Side-chain substitutions in a nanobody against a tetratricopeptide repeat protein

The target was a tetratricopeptide repeat protein from Zoogloea sp.

Target sequence: LSLSLDNLGQVAWARGALDEAETAYRESLDLRRQLAASGPDLPGAQDDLGYSLILLGLVEALRGELGLLREAETVLGALVRRFPDNPGYRAHWEQSKAALSAANDGPPAAGTSPA

Starting nanobody, numbered sequentially along the chain: QVQLVESGGGLVQAGGSLRLSCAASGRTFILFAMGWFRQAQGKEREFVATIDLVSGTPYYTNSVKGRFTISRDDATNTVYLQMNSLKPEDTAIYYCAAGHAGRYGGYFRAENYNYWGQGTQVTVSS

Computed backbone of the complex, before any changes:
């Protein structure tokens, strides 16, 4: 279910439907938080959680909110420290760091006027 | 809201070379990969080459290794595909593709790419 929600969110984002993307990504994240809480020692669940945090975090970063991307970096960083030879965990961690760097460079705010 | 603009296609004799370009514009807020797929008439779109925009690592389908080189220019958000030693079987519409985030190991899968160019025709005469 959460993989299908991730795909729906990506399609919605590509069409510019950010509210639809946010809805799908938030539902996916809620499911992955529940799965991670029920199996806290399962590295696959932590990886899935981190990836969901990246997806919704990218939407929220366009609105100036970096909390989810920082959470993703924390979760995936801990996972990489536990499993330093896993290239998938490292790739997702590097995506979270790149997303934070790009957001701190100040991507243009969509459709906003100065207050 | 990423726009991809391809250029560099055309007609070339077998053994010749072409260089394709793909410039990304708009909200280029993190892209995990940019690359190329191709579609010959009557066939499914197939992976050609991609570059991981986080690590800089290139990936190629086997039939183009040693002949094609993918590279990037971060200053202009542009990816290039240098195609050497072209063969008639390389004839296809070449599509630039880019994606926001992706699972590791998914570079060859078209469903991991959110944005697509309109395509540029490459024709290799025998």
């Amino acid at each position: 279910l959460s993989l299908s929600l991730d795909n729906l969110g990506q399609v919605a984002w590509a069409r510019g439907a950010l509210d639809e993307a946010e809805t799908a990504y938030r539902e996916s994240l809620d499911l992955r938080r529940q799965l991670a809480a029920s199996g806290p020692d399962l590295p696959g669940a932590q990886d899935d959680l981190g990836y969901s945090l990246i997806l919704l975090g990218l939407v929220e970063a366009l609105r100036g909110e970096l909390g989810l991307l920082r959470e993703a970096e924390t979760v995936l960083g801990a996972l990489v420290r536990r499993f330093p030879d896993n290239p998938g965990y490292r790739a997702h961690w590097e995506q979270s760091k790149a997303a934070l760097s790009a957001a701190n460079d100040g991507p243009p705010a969509a459709g906003t006027s100065p207050a | 809201q990423v726009q991809l603009v391809e250029s560099g296609g055309g007609l070339v004799q077998a053994g010749g070379s072409l260089r394709l370009s793909c410039a990304a514009s708009g909200r280029t807020f993190i892209l995990f990969a940019m690359g190329w797929f191709r579609q010959a008439q009557g066939k499914e779109r197939e992976f050609v080459a991609t570059i991981d925009l986080v690590s800089g690592t290139p990936y190629y389908t086997n039939s183009v290794k040693g002949r094609f080189t993918i590279s990037r220019d971060d200053a202009t958000n542009t990816v290039y595909l240098q195609m050497n030693s072209l063969k008639p079987e390389d004839t296809a519409i070449y599509y630039c593709a880019a994606g926001h985030a992706g699972r590791y190991g998914g570079y060859f899968r078209a469903e991991n790419y959110n944005y697509w160019g309109q395509g540029t025709q490459v024709t290799v005469s025998s």

All structures and effects on binding were predicted by computer, and none was measured.

The double substitution G102Q+Y104Q, in the binder's CDR3 loop, ranked worse than the starting design, which remained the parent, or best design so far. G102 and Y104 had made backbone hydrogen bonds to target Q95 and H92, respectively, and Y104 had rested against target P87, G88 and A91. The variant could not be placed reliably on the target, and neither substitution could be blamed alone.

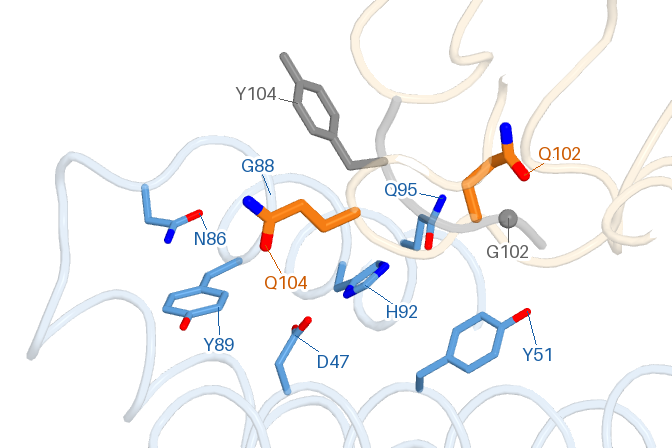
G102Q+Y104Q near target Y51, G88, H92 and Q95, with old side chains in gray, new ones in orange and target residues in blue. These views use one predicted model apiece and draw its polar contacts as dashes; the text follows the consensus of the predictions, so the two can differ.

Y115D, also in CDR3, ranked worse. The tyrosine had only grazed target W13, yet with aspartate there was no dependable model of the complex. So slight a contact did not readily explain the loss.

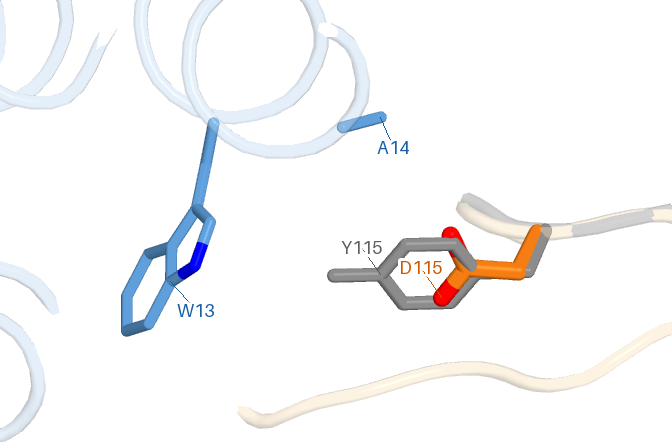
Y115D laid onto the parent's pose, beside target W13 and A14.

With R27W in CDR1, the ranking was essentially unchanged, and the parent was retained. Arginine had lain against target A110, whereas tryptophan met target L62, and binder Q1 and I30 gained contacts with target W13. The new contacts brought no net advantage.

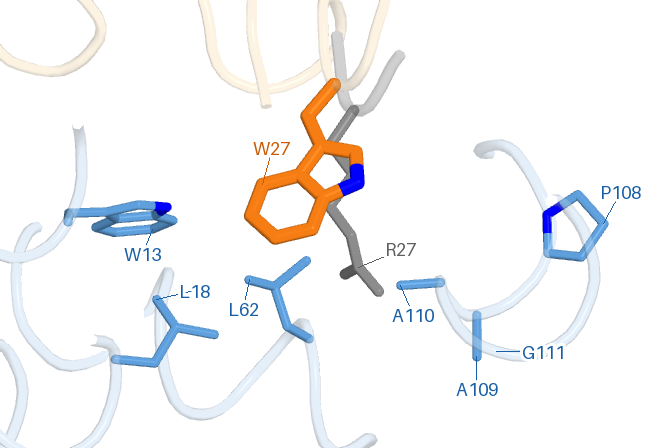
R27W among target W13, L62, P108 and A110.

The variant F29L+R103T ranked worse and had no well-defined binding mode. In the parent, F29 of CDR1 lay on target A102, A103 and P107, while R103 of CDR3 formed a salt bridge with target D48 and leaned on target Y51. Losing either the aromatic ring or the positive charge could have been responsible.

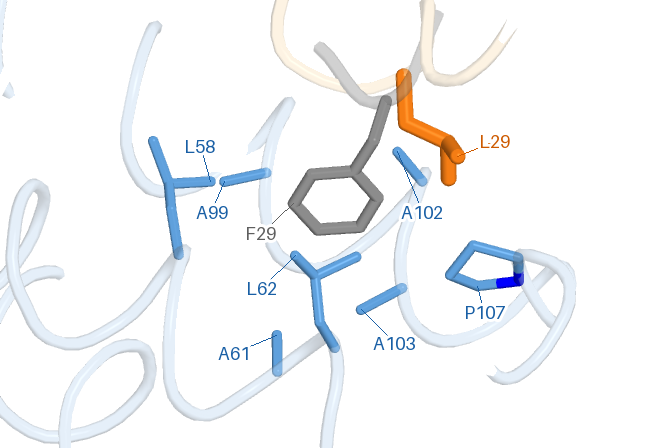
F29L laid onto the parent's pose, near target L58, A102, A103 and P107.

Combining CDR1 and CDR3 changes in I30P+Y104R gave a worse ranking. I30 had touched target L58, and Y104 had covered target P87, G88 and A91, but the variant's placement was uncertain. Proline may have distorted CDR1, or arginine may have suited that small, largely nonpolar patch poorly.

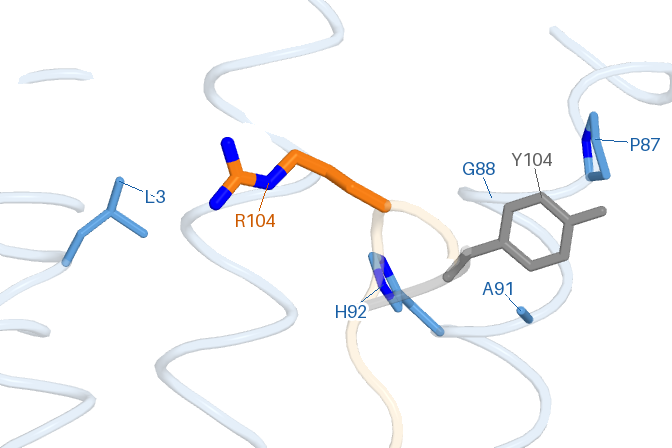
Y104R laid onto the parent's pose, near target P87, G88, A91 and H92.

On its own, R103F ranked worse, with no reliable pose. Phenylalanine removed a positive charge that sat close to target R32 and could in principle still have packed against target Y51. It could not pair with target D48, however, which suggested that the salt bridge outweighed the nearby repulsion.

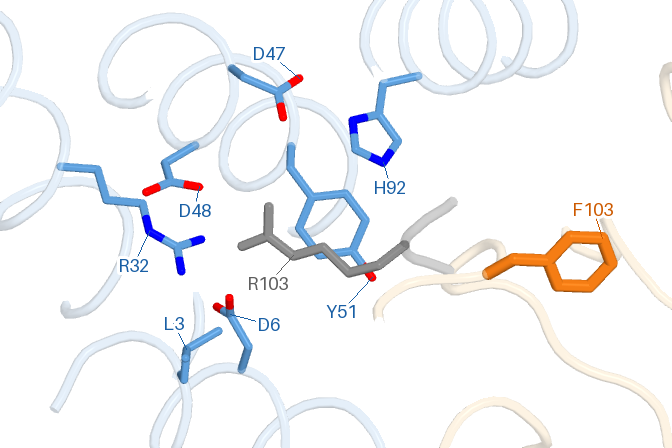
R103F laid onto the parent's pose, among target R32, D47, D48 and Y51.

F29Y ranked worse than the parent. It added only a hydroxyl to the ring that had contacted target A102, A103 and P107, but the complex was no longer modelled with confidence. A polar group was probably costly to bury on this hydrophobic surface.

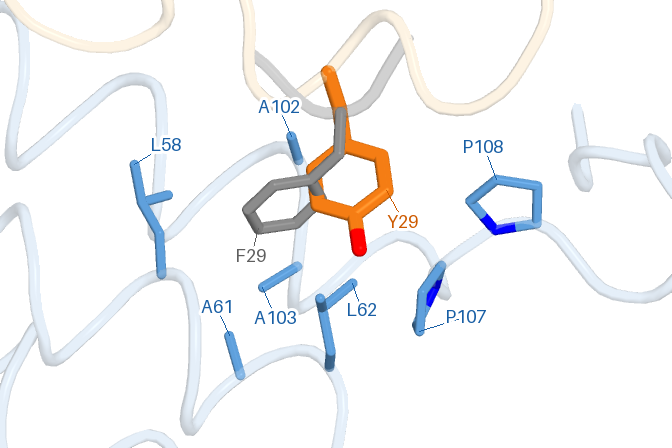
F29Y near target L58, L62, A102, A103 and P107.

The CDR3 pair Y104N+Y115W also ranked worse and left the binding mode unresolved. Asparagine lacked the broad ring that had covered target P87, G88 and A91, while tryptophan added bulk beside target W13. Every variant so far that replaced Y104 had fared poorly, although each carried another substitution too.

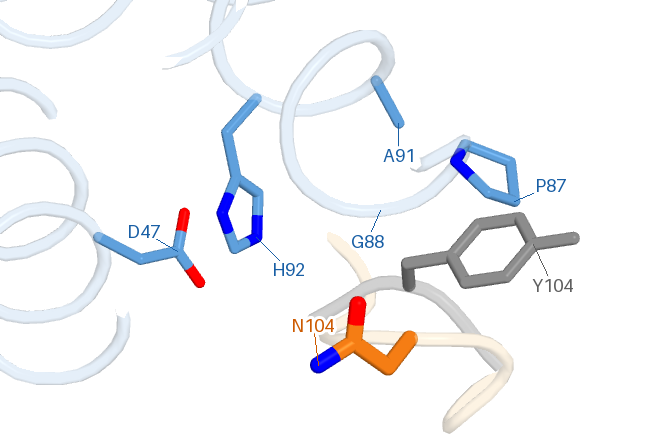
Y104N beside target P87, G88, A91 and H92.

E111L, in CDR3, ranked better and became the parent. Glutamate had made no lasting contact with the target, whereas leucine settled against target N7, and binder R103 gained a salt bridge to target D47. The gain plausibly came from the new packing, from removing a negative charge on a loop that approached acidic target residues, or from both.

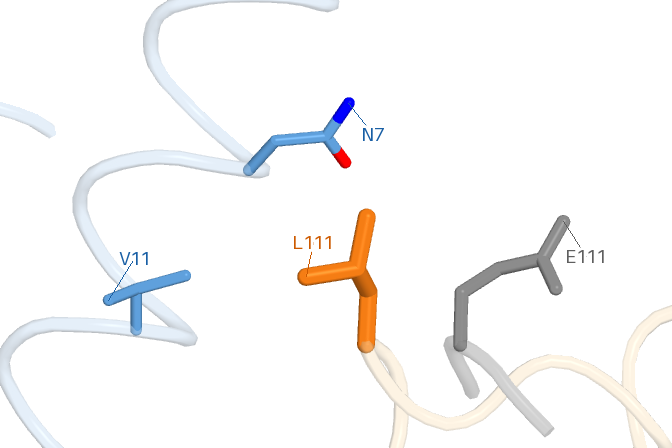
E111L beside target N7 and V11.

Against this parent, N112P+Y115S ranked far worse and yielded no trustworthy pose. N112 had only brushed target Q10 and Y51, but Y115 now formed a hydrogen bond to target W13. Serine may have been too short to keep that bond, or proline may have forced CDR3 out of shape.

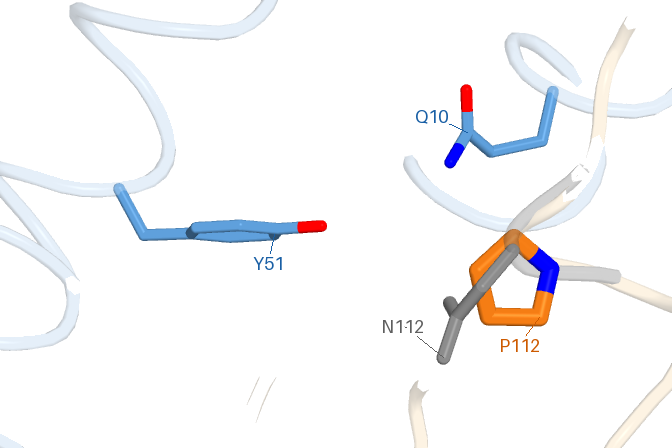
N112P laid onto the parent's pose, beside target Q10 and Y51.

When R27W was made in the parent carrying L111, it ranked worse. Arginine had touched target P107; tryptophan instead reached target L62, P108 and P114, while binder F29 took up target P107. The broader packing offered no clear explanation for the decline.

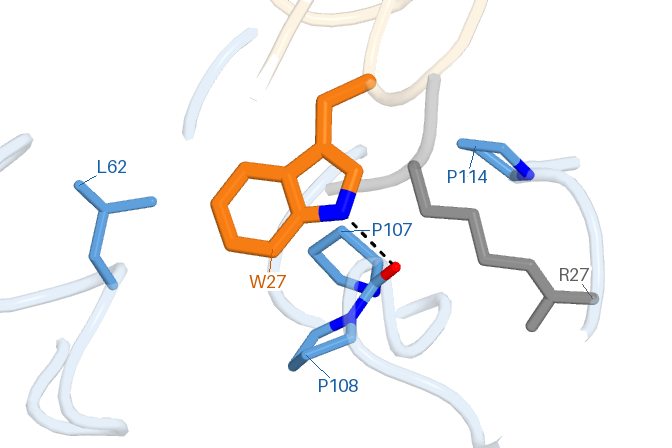
R27W near target L62, P107, P108 and P114, with the parent laid onto the variant's pose.

L111V ranked better and was carried forward. Valine kept leucine's contact with target N7, and binder A101 gained a backbone hydrogen bond to target Q10. The shorter, beta-branched side chain may have let CDR3 sit more snugly against this helix.

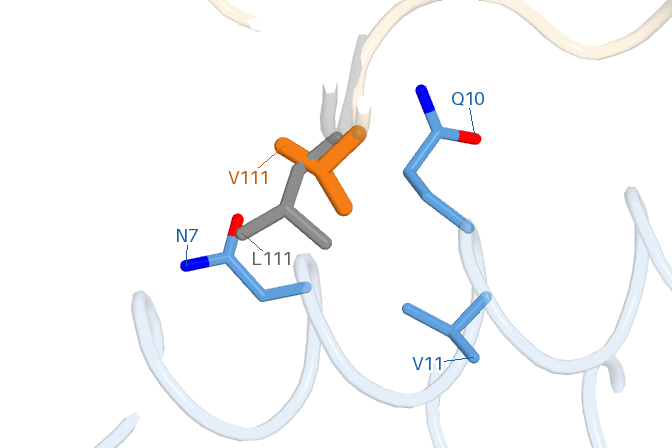
L111V beside target N7, Q10 and V11.

The CDR3 substitution A101N ranked worse than the new parent. In place of alanine's backbone hydrogen bond to target Q10, asparagine packed against and hydrogen-bonded to target Q10 and Y51. The binder shifted, however, bringing its F32 onto target Q95 and lifting its L31 off target A98 and A99. The local gains apparently did not repay the disturbance to CDR1.

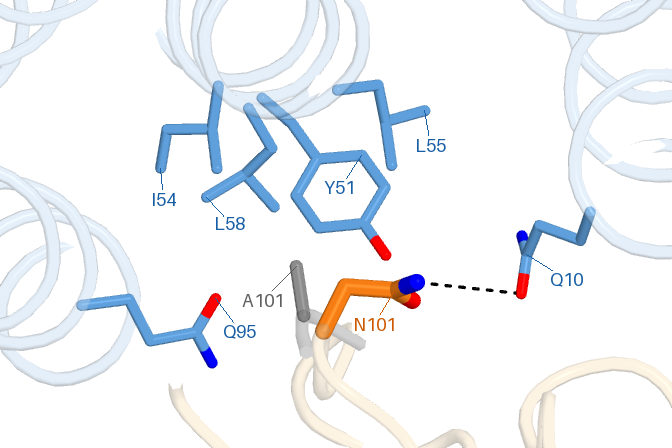
A101N among target Q10, Y51, I54 and L55.

In the parent carrying V111, R27W ranked far worse. Arginine had already reached target L62, and tryptophan extended the contact to target W13, A61 and P108. As the binder moved, its F32 met target Q95, but F29 lost target L58 and L31 lost target A98 and A99. In this setting, the bulky ring seemed to gain its contacts at its neighbors' expense.

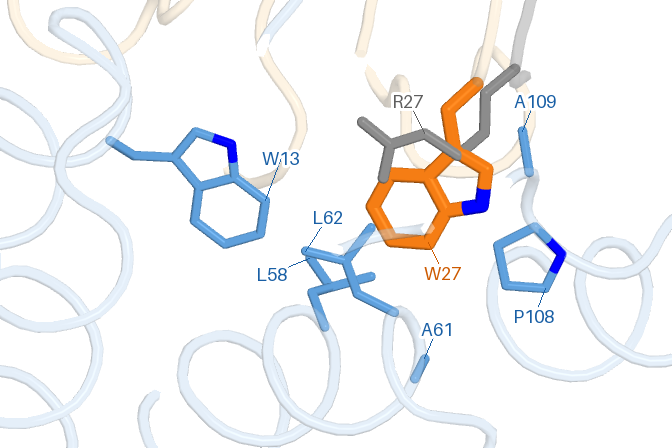
R27W among target W13, A61, L62 and P108.

F29I produced a far worse ranking. Phenylalanine had spanned two target helices, touching L58, A61 and L62 on one and A102 and A103 on the other; isoleucine kept only L58 and L62. Binder I30 replaced L31 on target A98 and A99, and binder A101 lost its hydrogen bond to target Q10. The smaller side chain appeared unable to bridge the helices from this pose.

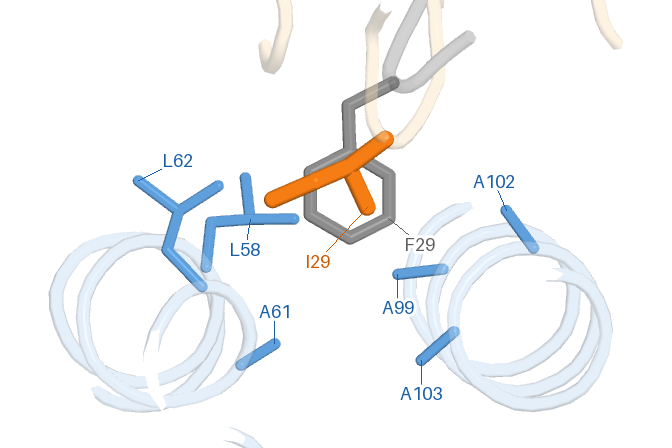
F29I near target L58, A61, L62, A102 and A103.

The variant G102L ranked worse. The backbone hydrogen bond to target Q95 survived, but the binder was displaced: its F29 traded target L58 and A103 for P107, its L31 left target A98, and its F32 met target Q95 and A99. Glycine, having no side chain, probably allowed a close fit that leucine disrupted.

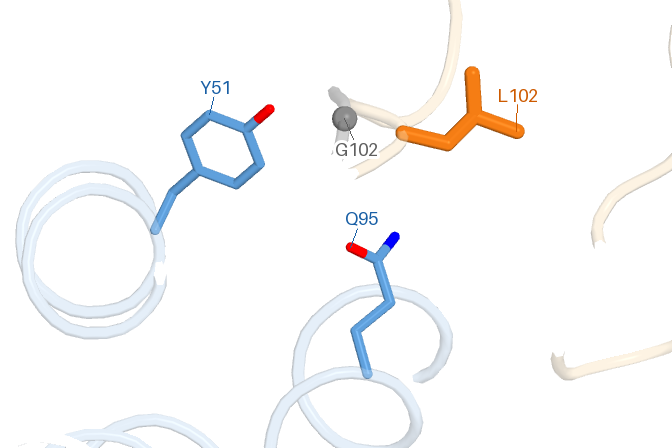
G102L beside target Y51 and Q95.

Made together, F29I+A101N ranked far better and became the parent, although each substitution alone had been harmful in the same background. In a shifted pose, I29 reached everything phenylalanine had touched: target L58, A61, L62, A102 and A103. N101 gave up alanine's backbone hydrogen bond and nestled against target Q10 and L55. Binder I30 took over target A98 and A99 from L31, F32 gained target I54, and Y104 released target A91. The two substitutions seemed to support an arrangement that neither could reach separately.

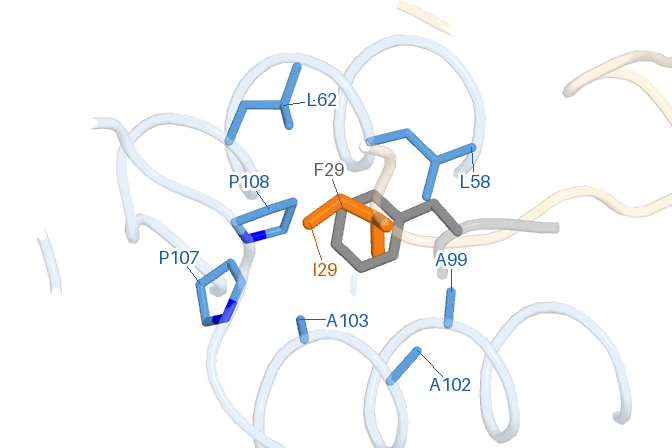
F29I near target L58, L62, A99, A102 and A103.

I30T+V54W, spanning CDR1 and CDR2, ranked far worse. I30 had lain on target A98, A99 and A102, and V54 on target E94, Q95 and A98. In the variant, W54 occupied target L58, A98, A99 and P108, while T30 moved to target W13 and A14. Binder D52 and S55 gained contacts, but I29 lost target L58, A61 and L62. Tryptophan may have crowded CDR1 out, or the more polar threonine may have failed to hold it in place.

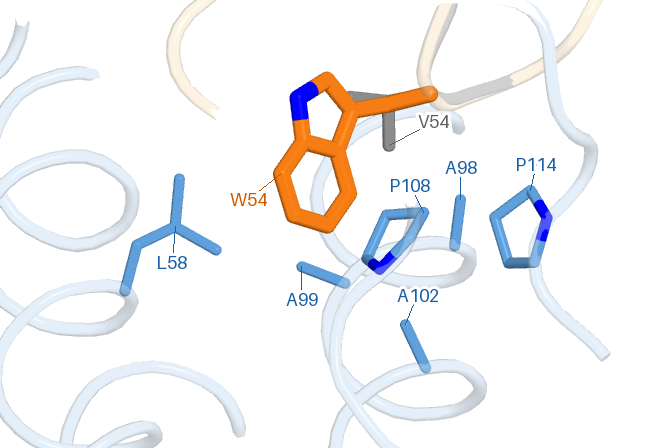
V54W near target L58, A98, A99 and P108, with the parent laid onto the variant's pose.

The best design overall carried F29I+A101N+E111V. It ranked far better than the starting nanobody, and its interface was predicted with confidence.

Final sequence: QVQLVESGGGLVQAGGSLRLSCAASGRTIILFAMGWFRQAQGKEREFVATIDLVSGTPYYTNSVKGRFTISRDDATNTVYLQMNSLKPEDTAIYYCAAGHNGRYGGYFRAVNYNYWGQGTQVTVSS

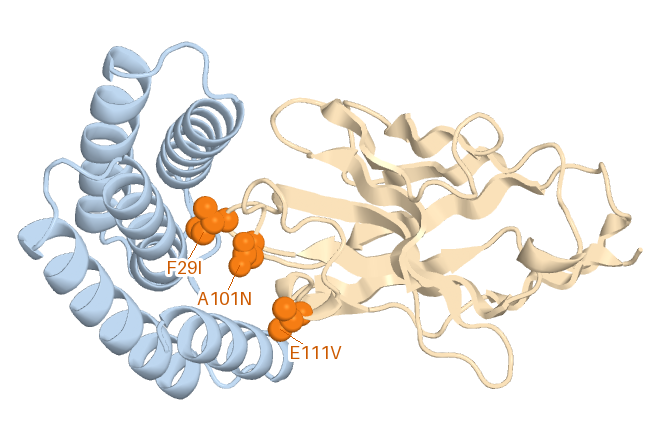
The whole final complex, with the target in pale blue, the binder in pale orange and the side chains changed by F29I+A101N+E111V as orange spheres.

Taken together, the predictions favored hydrophobic side chains across the target helices bearing I54 to L62 and E94 to A103, supplied by binder I29, I30, F32 and V54. Isoleucine at binder position 29 was favored only together with N101; alongside A101, phenylalanine was preferred. In CDR3, they favored glycine at 102, with its backbone bonded to target Y51 and Q95, arginine at 103 to pair with target D47 and D48, and a compact nonpolar residue at 111 against target N7. The modelled interface also included binder H100 on target W13, binder Y104 on target P87, G88 and H92, and hydrogen bonds from binder N112 and N114 to target Q10, although none of these residues was substituted alone.

The predictions disfavored tyrosine at binder position 29, leucine at 102, phenylalanine in place of the charge at 103 and aspartate at 115. Tryptophan at 27 never helped, and the pairs that introduced proline, replaced Y104 or enlarged V54 all ranked worse. Additional contacts were a poor guide by themselves, and the best-ranked design kept CDR1 seated across the hydrophobic helices while CDR3 held its polar partners.